Side-chain changes in a minibinder directed at a glycerophosphodiester phosphodiesterase

The starting design is a 63-residue minibinder that lays its strands across helices of a glycerophosphodiester phosphodiesterase from Bacillales. All structures and binding outcomes here are computed, with no measurements behind them.

Target sequence: MNKQQAGEAGNNKETAKRPLIIGHRGAAGEAPENTLASFQLAADQGCDMVELDIHLSADNKLVVCHDATLDRTTTQTGLIRSMNYEAISKADAGSKFAAAFSGERAPLLEEVYALLPKPIEINVEAKDSYNGALDEALDAFLQEPGRMERTIVSSFDHKLLARLKARMPELRIGLLYGAALIAPAAYAGLMGCEVFSLHPHYSSIDAEDTAEAAKANIAVYPYTVNEEQDFLALLDKQVDGIITDFPGRLKQLLDRS

Starting design: MIQQEGDIFVVRFTSDRPLSRKEIIEAAERKLEDEGFDMIDDVRSVYAPGLRYVVLPRATRRR

Here is the predicted structure of the unmutated complex.
Amino acid sequence: MNKQQAGEAGNNKETAKRPLIIGHRGAAGEAPENTLASFQLAADQGCDMVELDIHLSADNKLVVCHDATLDRTTTQTGLIRSMNYEAISKADAGSKFAAAFSGERAPLLEEVYALLPKPIEINVEAKDSYNGALDEALDAFLQEPGRMERTIVSSFDHKLLARLKARMPELRIGLLYGAALIAPAAYAGLMGCEVFSLHPHYSSIDAEDTAEAAKANIAVYPYTVNEEQDFLALLDKQVDGIITDFPGRLKQLLDRS
Amino acid sequence: MIQQEGDIFVVRFTSDRPLSRKEIIEAAERKLEDEGFDMIDDVRSVYAPGLRYVVLPRATRRR
Repeated sequence: MNKQQAGEAGNNKETAKRPLIIGHRGAAGEAPENTLASFQLAADQGCDMVELDIHLSADNKLVVCHDATLDRTTTQTGLIRSMNYEAISKADAGSKFAAAFSGERAPLLEEVYALLPKPIEINVEAKDSYNGALDEALDAFLQEPGRMERTIVSSFDHKLLARLKARMPELRIGLLYGAALIAPAAYAGLMGCEVFSLHPHYSSIDAEDTAEAAKANIAVYPYTVNEEQDFLALLDKQVDGIITDFPGRLKQLLDRS
Repeated sequence: MIQQEGDIFVVRFTSDRPLSRKEIIEAAERKLEDEGFDMIDDVRSVYAPGLRYVVLPRATRRR
């Protein structure tokens, strides 16, 4: 595609590509975030990828949960890093969302990989290295055959990503950010390692940014997009994937288009 | 249907009525036994829209 078509592609469906459907914490608009139920629902709704968040327990298990504490999404309170997984696993992670989900738990990362069929890729967000302990646990986790190639690790901590990439040169990494960067693809070039994807807040990216990322072979996956008008605006910007709480809603829109 | 990832199994089944947690665990255990596995850990999570169950027990090959 020449640059004139890319620069003028706001309403041009002939040049629009079908973006990946990426379920934010699963299908978090319709099931409790970061639970097996949420991931299964996103898969049932036809997602291409799920996004999830990890923390490290006191006994160095990779626990799937957005917050460092259990307080917001479960019936228990406490800092995950200070609790053994046995205790974490007793917290109900579903009933605060709805009674029908009572008995859901904060999963182990390996349970999500077991649950989801291989074609579904997994975007793992790392937030804290825990002085390297998370890096070590994640390295060991990804060495199991079949896991590395289905995984993208994202973070707002780009220095964490550089360290993980140095440890695991085959790992695909994605840069999360909220700022409207002047030149996000050029910034990715400063990482000193290969960057697979940019994960901007959806209001922080324009069509020029996605075109420059495409020239650099960097995918663009904006977060967190839930409304039809915003889906349509991002399609016009030629993004490669959309991170949404409503993968079924996005699927229906794309199938009608 | 039973899928295996190490010692983690994914057991999927349907029911003609809502099942209790105990009933779900027993159903998963029977399906594992039918395939030659003994369940060695508790059932982790249950997803049940429309009486469809997905459970992830740990199990080992029967001796």

The binder's Ile8, Val10 and Leu56 cover a largely nonpolar patch around target Leu36, Ala114 and Leu115, while its Tyr47 rests on target Gln40 and Leu41. Binder Arg44, Arg52 and Arg58 form salt bridges with target Glu111, Asp44 and Glu110, respectively, and binder Arg12 hydrogen-bonds to target Gln40 and the Leu115 backbone.

The first round tries I8Y, which, per the model, probably impairs recognition of the target. Ile8 lies against target Glu110 and Ala114, whereas the variant has no reliable placement. A tyrosine ring may be too bulky so close to the helix.

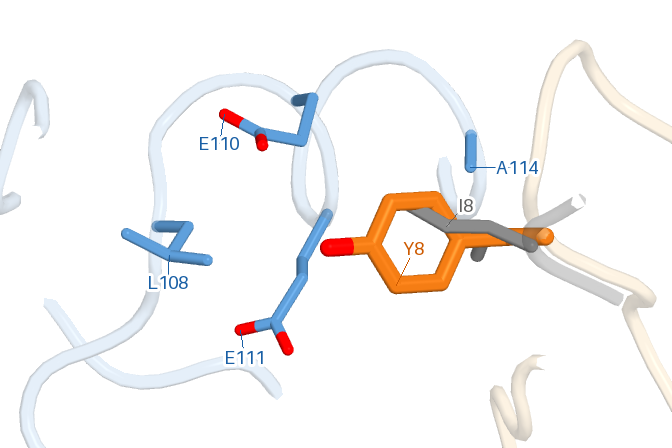
I8Y beside target Glu110, Glu111 and Ala114, with the old side chain gray, the new one orange and target residues blue. Here and below, any dashes link polar atoms that lie close in one sampled model; some don't hold up in repeat predictions, and the text doesn't count them.

Should D42W, V43Y, Y47D and V54N be adopted together, the target is expected to be held more weakly. Binder Asp42 and Val43 only graze target Arg105, but Tyr47 and Val54 both lean on target Gln40. No convincing complex emerges; lost packing is a plausible cause, though no single mutation can be blamed.

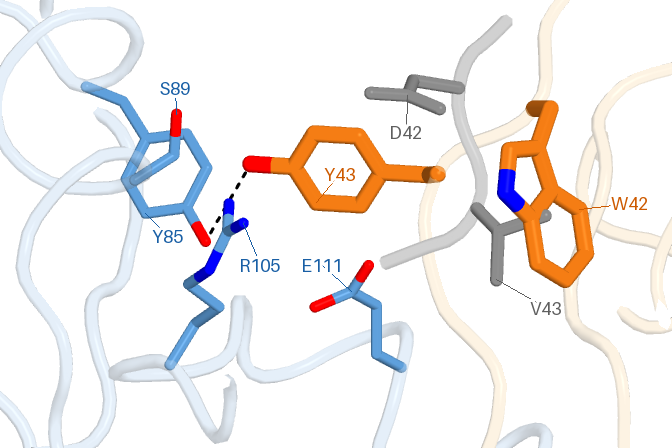
V43Y and D42W near target Tyr85, Ser89, Arg105 and Glu111.

Applied to the current lead, still the starting design, the set R44E, V46E, R52A and V54A disfavors predicted binding. It removes the arginines paired with target Glu111 and Asp44 and adds carboxylates near target Glu111 and Glu104. The binder's position becomes uncertain, perhaps because repulsion replaces attraction.

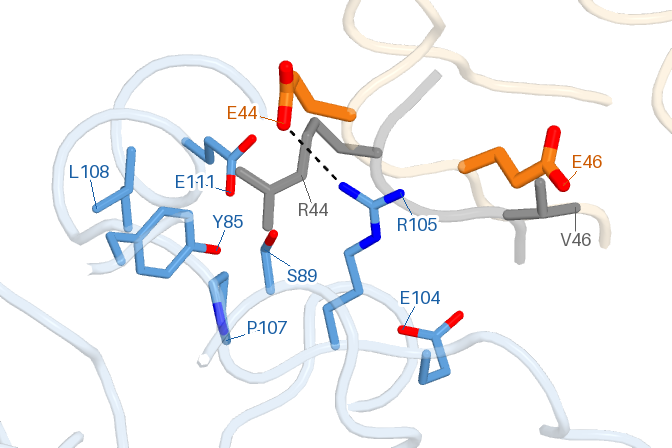
R44E and V46E near target Tyr85, Glu104, Arg105 and Glu111.

The model suggests that P49E probably weakens recognition. Pro49 has no lasting contact with the target, and the variant cannot be placed with confidence. Target Asp44 lies nearby and may repel the glutamate.

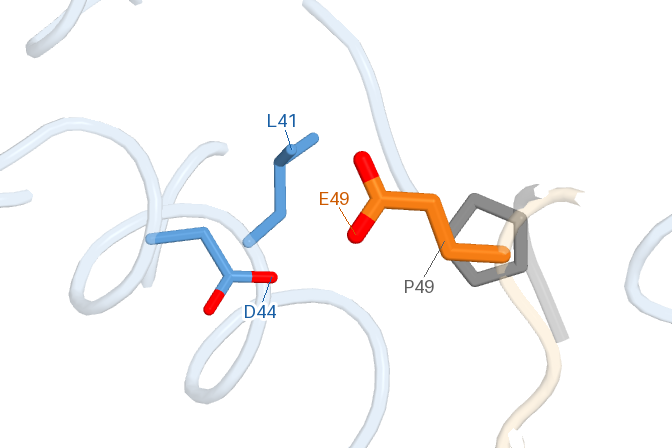
P49E beside target Leu41 and Asp44.

If R52H is adopted, the predicted hold on the target loosens. Arg52 pairs with target Asp44, a role that the shorter, mostly neutral histidine is unlikely to fill. The variant finds no dependable docking, and the starting design stays.

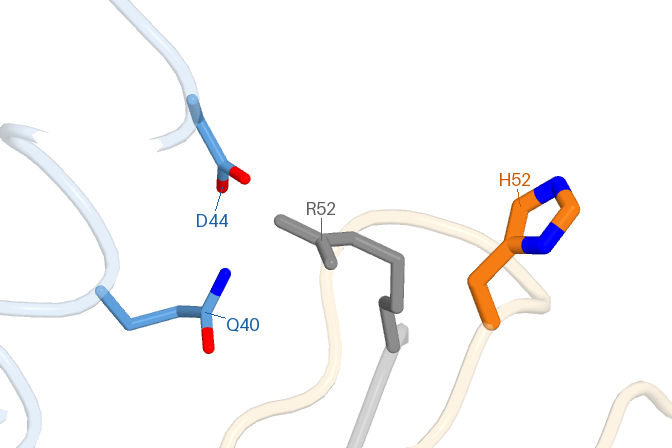
R52H beside target Gln40 and Asp44.

Applied to that design, P57V strongly favors predicted binding and gives a new lead. Neither proline nor valine steadily touches the target. Elsewhere, binder Tyr47 gains packing on target Phe101 and binder Asp42 approaches the like-charged target Glu111, while binder Arg44 and Leu56 lose packing on target Glu111 and Leu115, respectively. These shifts do not explain so large a gain. Valine may instead regularize the strand, since it suits an extended backbone and supplies the amide hydrogen that proline lacks.

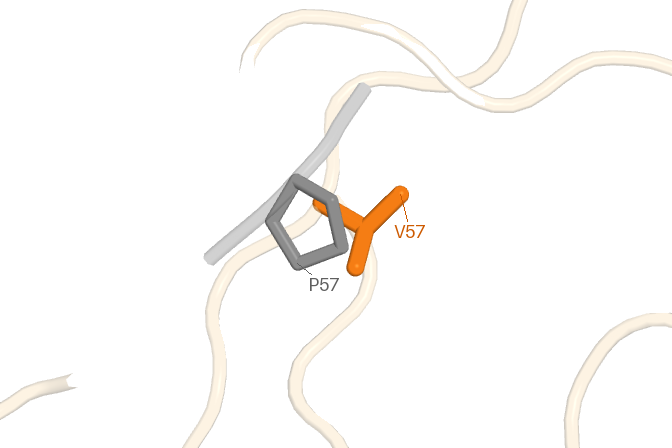
P57V, with no target residue close enough to be drawn.

Per the model, P49K probably enhances recognition, and it is carried forward. Where proline made no stable contact, lysine brushes target Asp44. Among other shifts, binder Arg44 gains a hydrogen bond to target Tyr85, and binder Val10 leaves target Ala114. Because glutamate fared worse here, albeit in an earlier lead, charge seems to matter more than simply removing the proline.

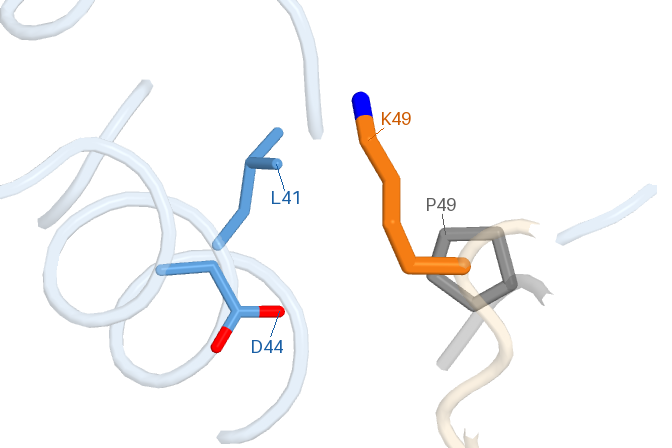
P49K beside target Leu41 and Asp44.

Should I8F be adopted, the target is predicted to be held far more weakly. Phenylalanine meets target Glu110, Glu111 and Ala114 as isoleucine does, but distant contacts disappear, including binder Ser45's hydrogen bond to target Glu104 and binder Tyr47's packing on target Ala37. Together with I8Y, this suggests that an aromatic ring here pushes the sheet out of position.

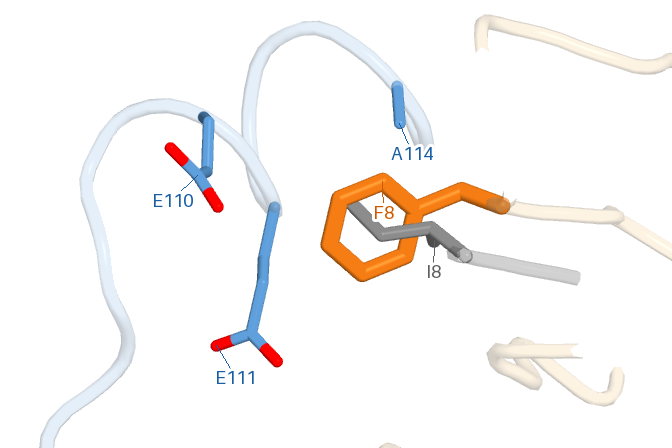
I8F beside target Glu110, Glu111 and Ala114.

Introduced into the current lead, E5G, R21Q, V46N and L56N sharply disfavor modelled binding. In the lead, Glu5 touches target Ala114 and pairs with target Arg147, while Leu56 lies on target Leu36, Glu111 and Leu115. The variant has no well-defined bound arrangement. A polar asparagine on that patch may be costly, but its effect is not isolated.

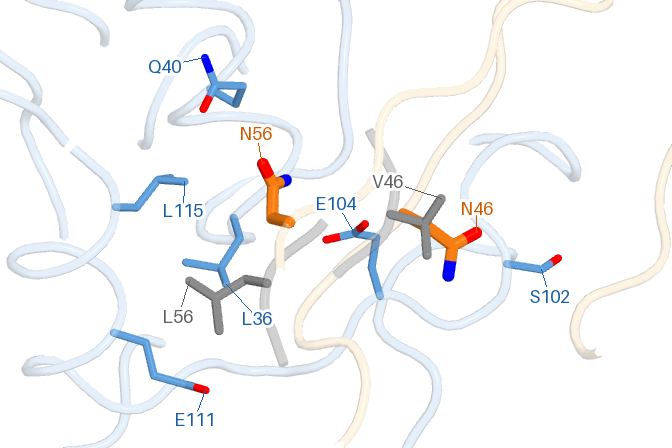
L56N and V46N near target Leu36, Glu104, Glu111 and Leu115.

According to the model, S45K probably impairs recognition severely. Ser45 fits against target Leu36 and hydrogen-bonds to target Glu104. With lysine, the binder has no trustworthy placement, which suggests too little room for a long side chain despite the neighboring negative charge.

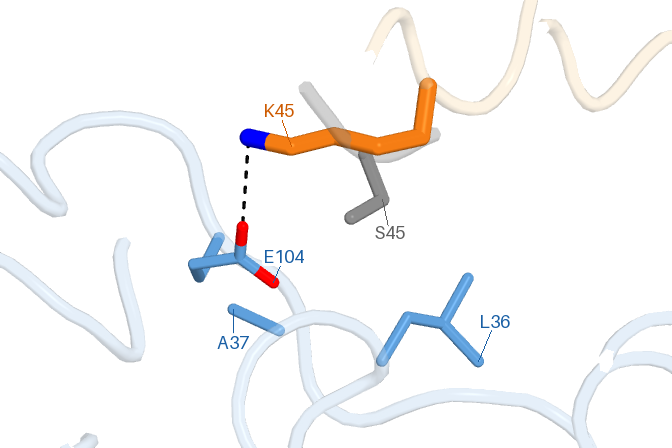
S45K beside target Leu36, Ala37 and Glu104.

With R44Y adopted, the computed hold on the target is much weaker. Tyrosine keeps the packing against target Arg105 and Glu111, but loses the hydrogen bond to target Tyr85 and the salt bridge to Glu111. Those polar links appear to outweigh any relief from separating the binder and target arginines.

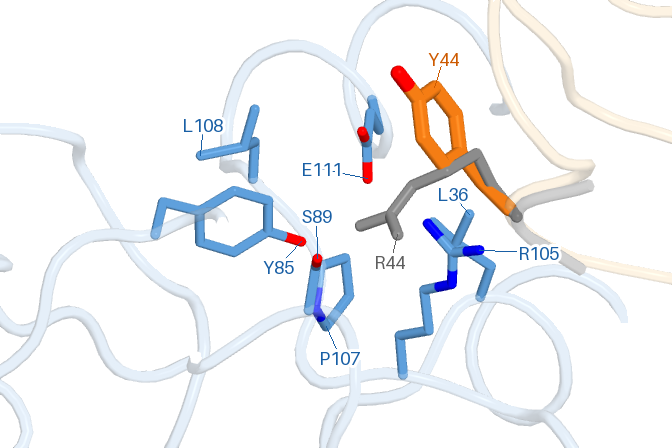
R44Y among target Tyr85, Ser89, Arg105 and Glu111.

Applied to the current lead, L56F is roughly neutral for predicted binding and is not kept. Phenylalanine covers target Leu36, Glu111 and Leu115 as leucine does. New hydrogen bonds from binder Gln3 and Arg21 to the target backbone may offset losses that include binder Arg44's bond to target Tyr85.

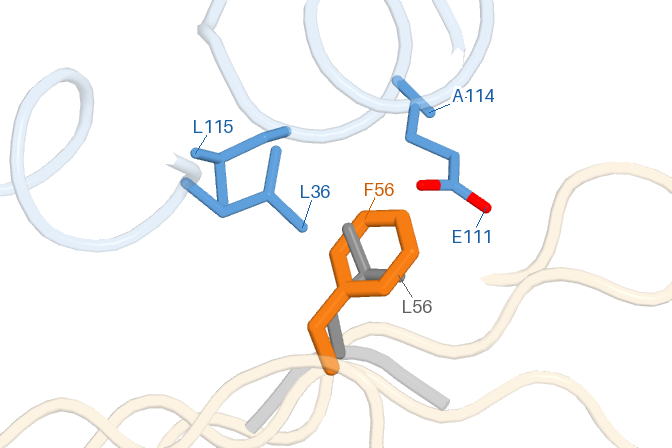
L56F beside target Leu36, Glu111, Ala114 and Leu115.

By the model's account, L56V probably improves recognition, and it joins the lead. Valine reaches only target Leu36, giving up target Glu111 and Leu115, so contacts do not account for the gain. As at the adjacent position, a beta-branched residue may steady the strand.

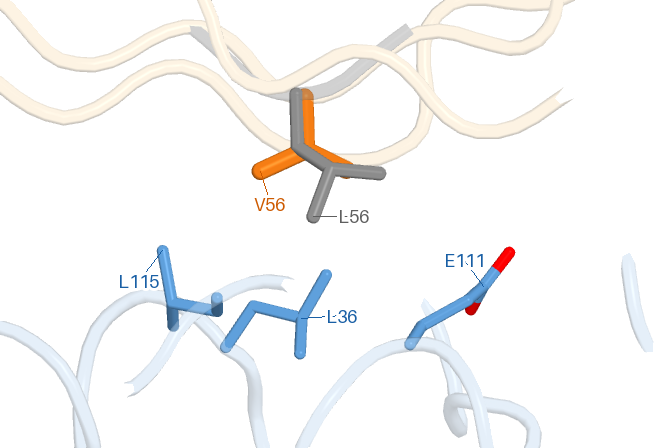
L56V beside target Leu36, Glu111 and Leu115.

Should R21H, D42S, R44P and Y47R be adopted, the expected hold is far weaker. In the lead, Asp42 pairs with target Arg105, Arg44 links to target Tyr85 and Glu111, and Tyr47 lies across target Ala37, Gln40 and Leu41 while hydrogen-bonding to target Asp44. The variant cannot be docked reliably, plausibly because these side chains go at once and proline enters a strand.

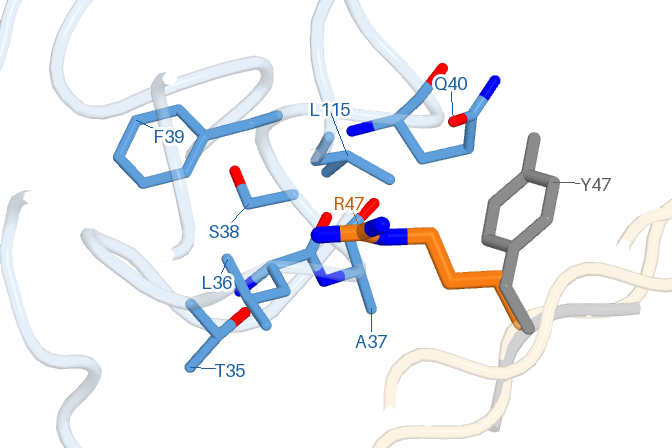
Y47R, laid onto the earlier design's pose, near target Leu36, Ala37 and Gln40.

Applied to the current lead, E5D, E29R, I40D and T60K favor predicted binding and are retained. Asp5 touches target Ala114 as glutamate did, and the other positions make no persistent target contact before or after. Binder Arg44 gains a hydrogen bond to target Ser89 and stops pressing on target Arg105, while binder Lys49 loses its packing against target Asp44. The benefit may be indirect and cannot be assigned to one mutation.

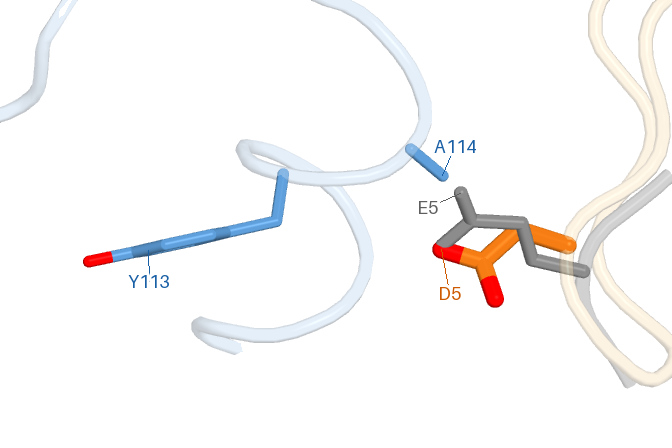
E5D beside target Tyr113 and Ala114.

The best design overall carries E5D, E29R, I40D, P49K, L56V, P57V and T60K. Its interface is modelled with confidence, and it is predicted to bind far better than the start.

Final design: MIQQDGDIFVVRFTSDRPLSRKEIIEAARRKLEDEGFDMDDDVRSVYAKGLRYVVVVRAKRRR

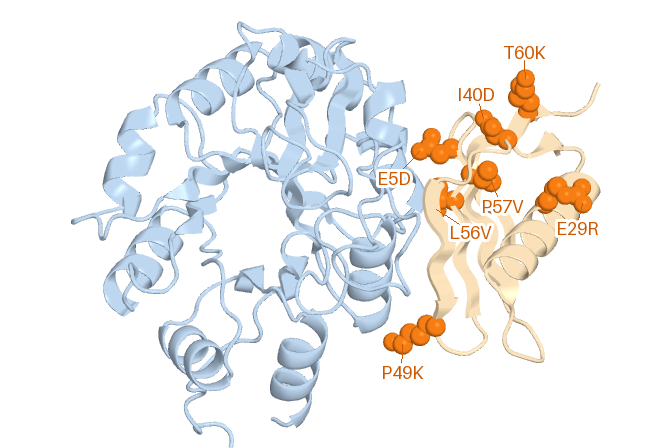
The final complex, with the target pale blue, the binder pale orange and side chains that differ from the start as orange spheres.

Against this target, the predictions favor a sheet that answers the acidic surface with arginines: binder Arg44 for target Glu111, Arg52 for target Asp44 and Arg58 for target Glu110. Single mutations support Arg44 and Arg52, whereas the roles of Arg58 and Arg12 rest on modelled contacts alone. Binder Tyr47 on the helix bearing target Gln40, and binder Asp42 opposite target Arg105, also carry the interface, though they are changed only in combination.

Elsewhere on the binder, the predictions prefer aliphatic isoleucine at position 8, a small hydrogen-bonding serine at 45, a positive charge at 49 and strand-forming valines at 56 and 57. They disfavor aromatic rings at 8, a long side chain at 45, an acid at 49, proline at 57 and the loss of arginine at 44 or 52.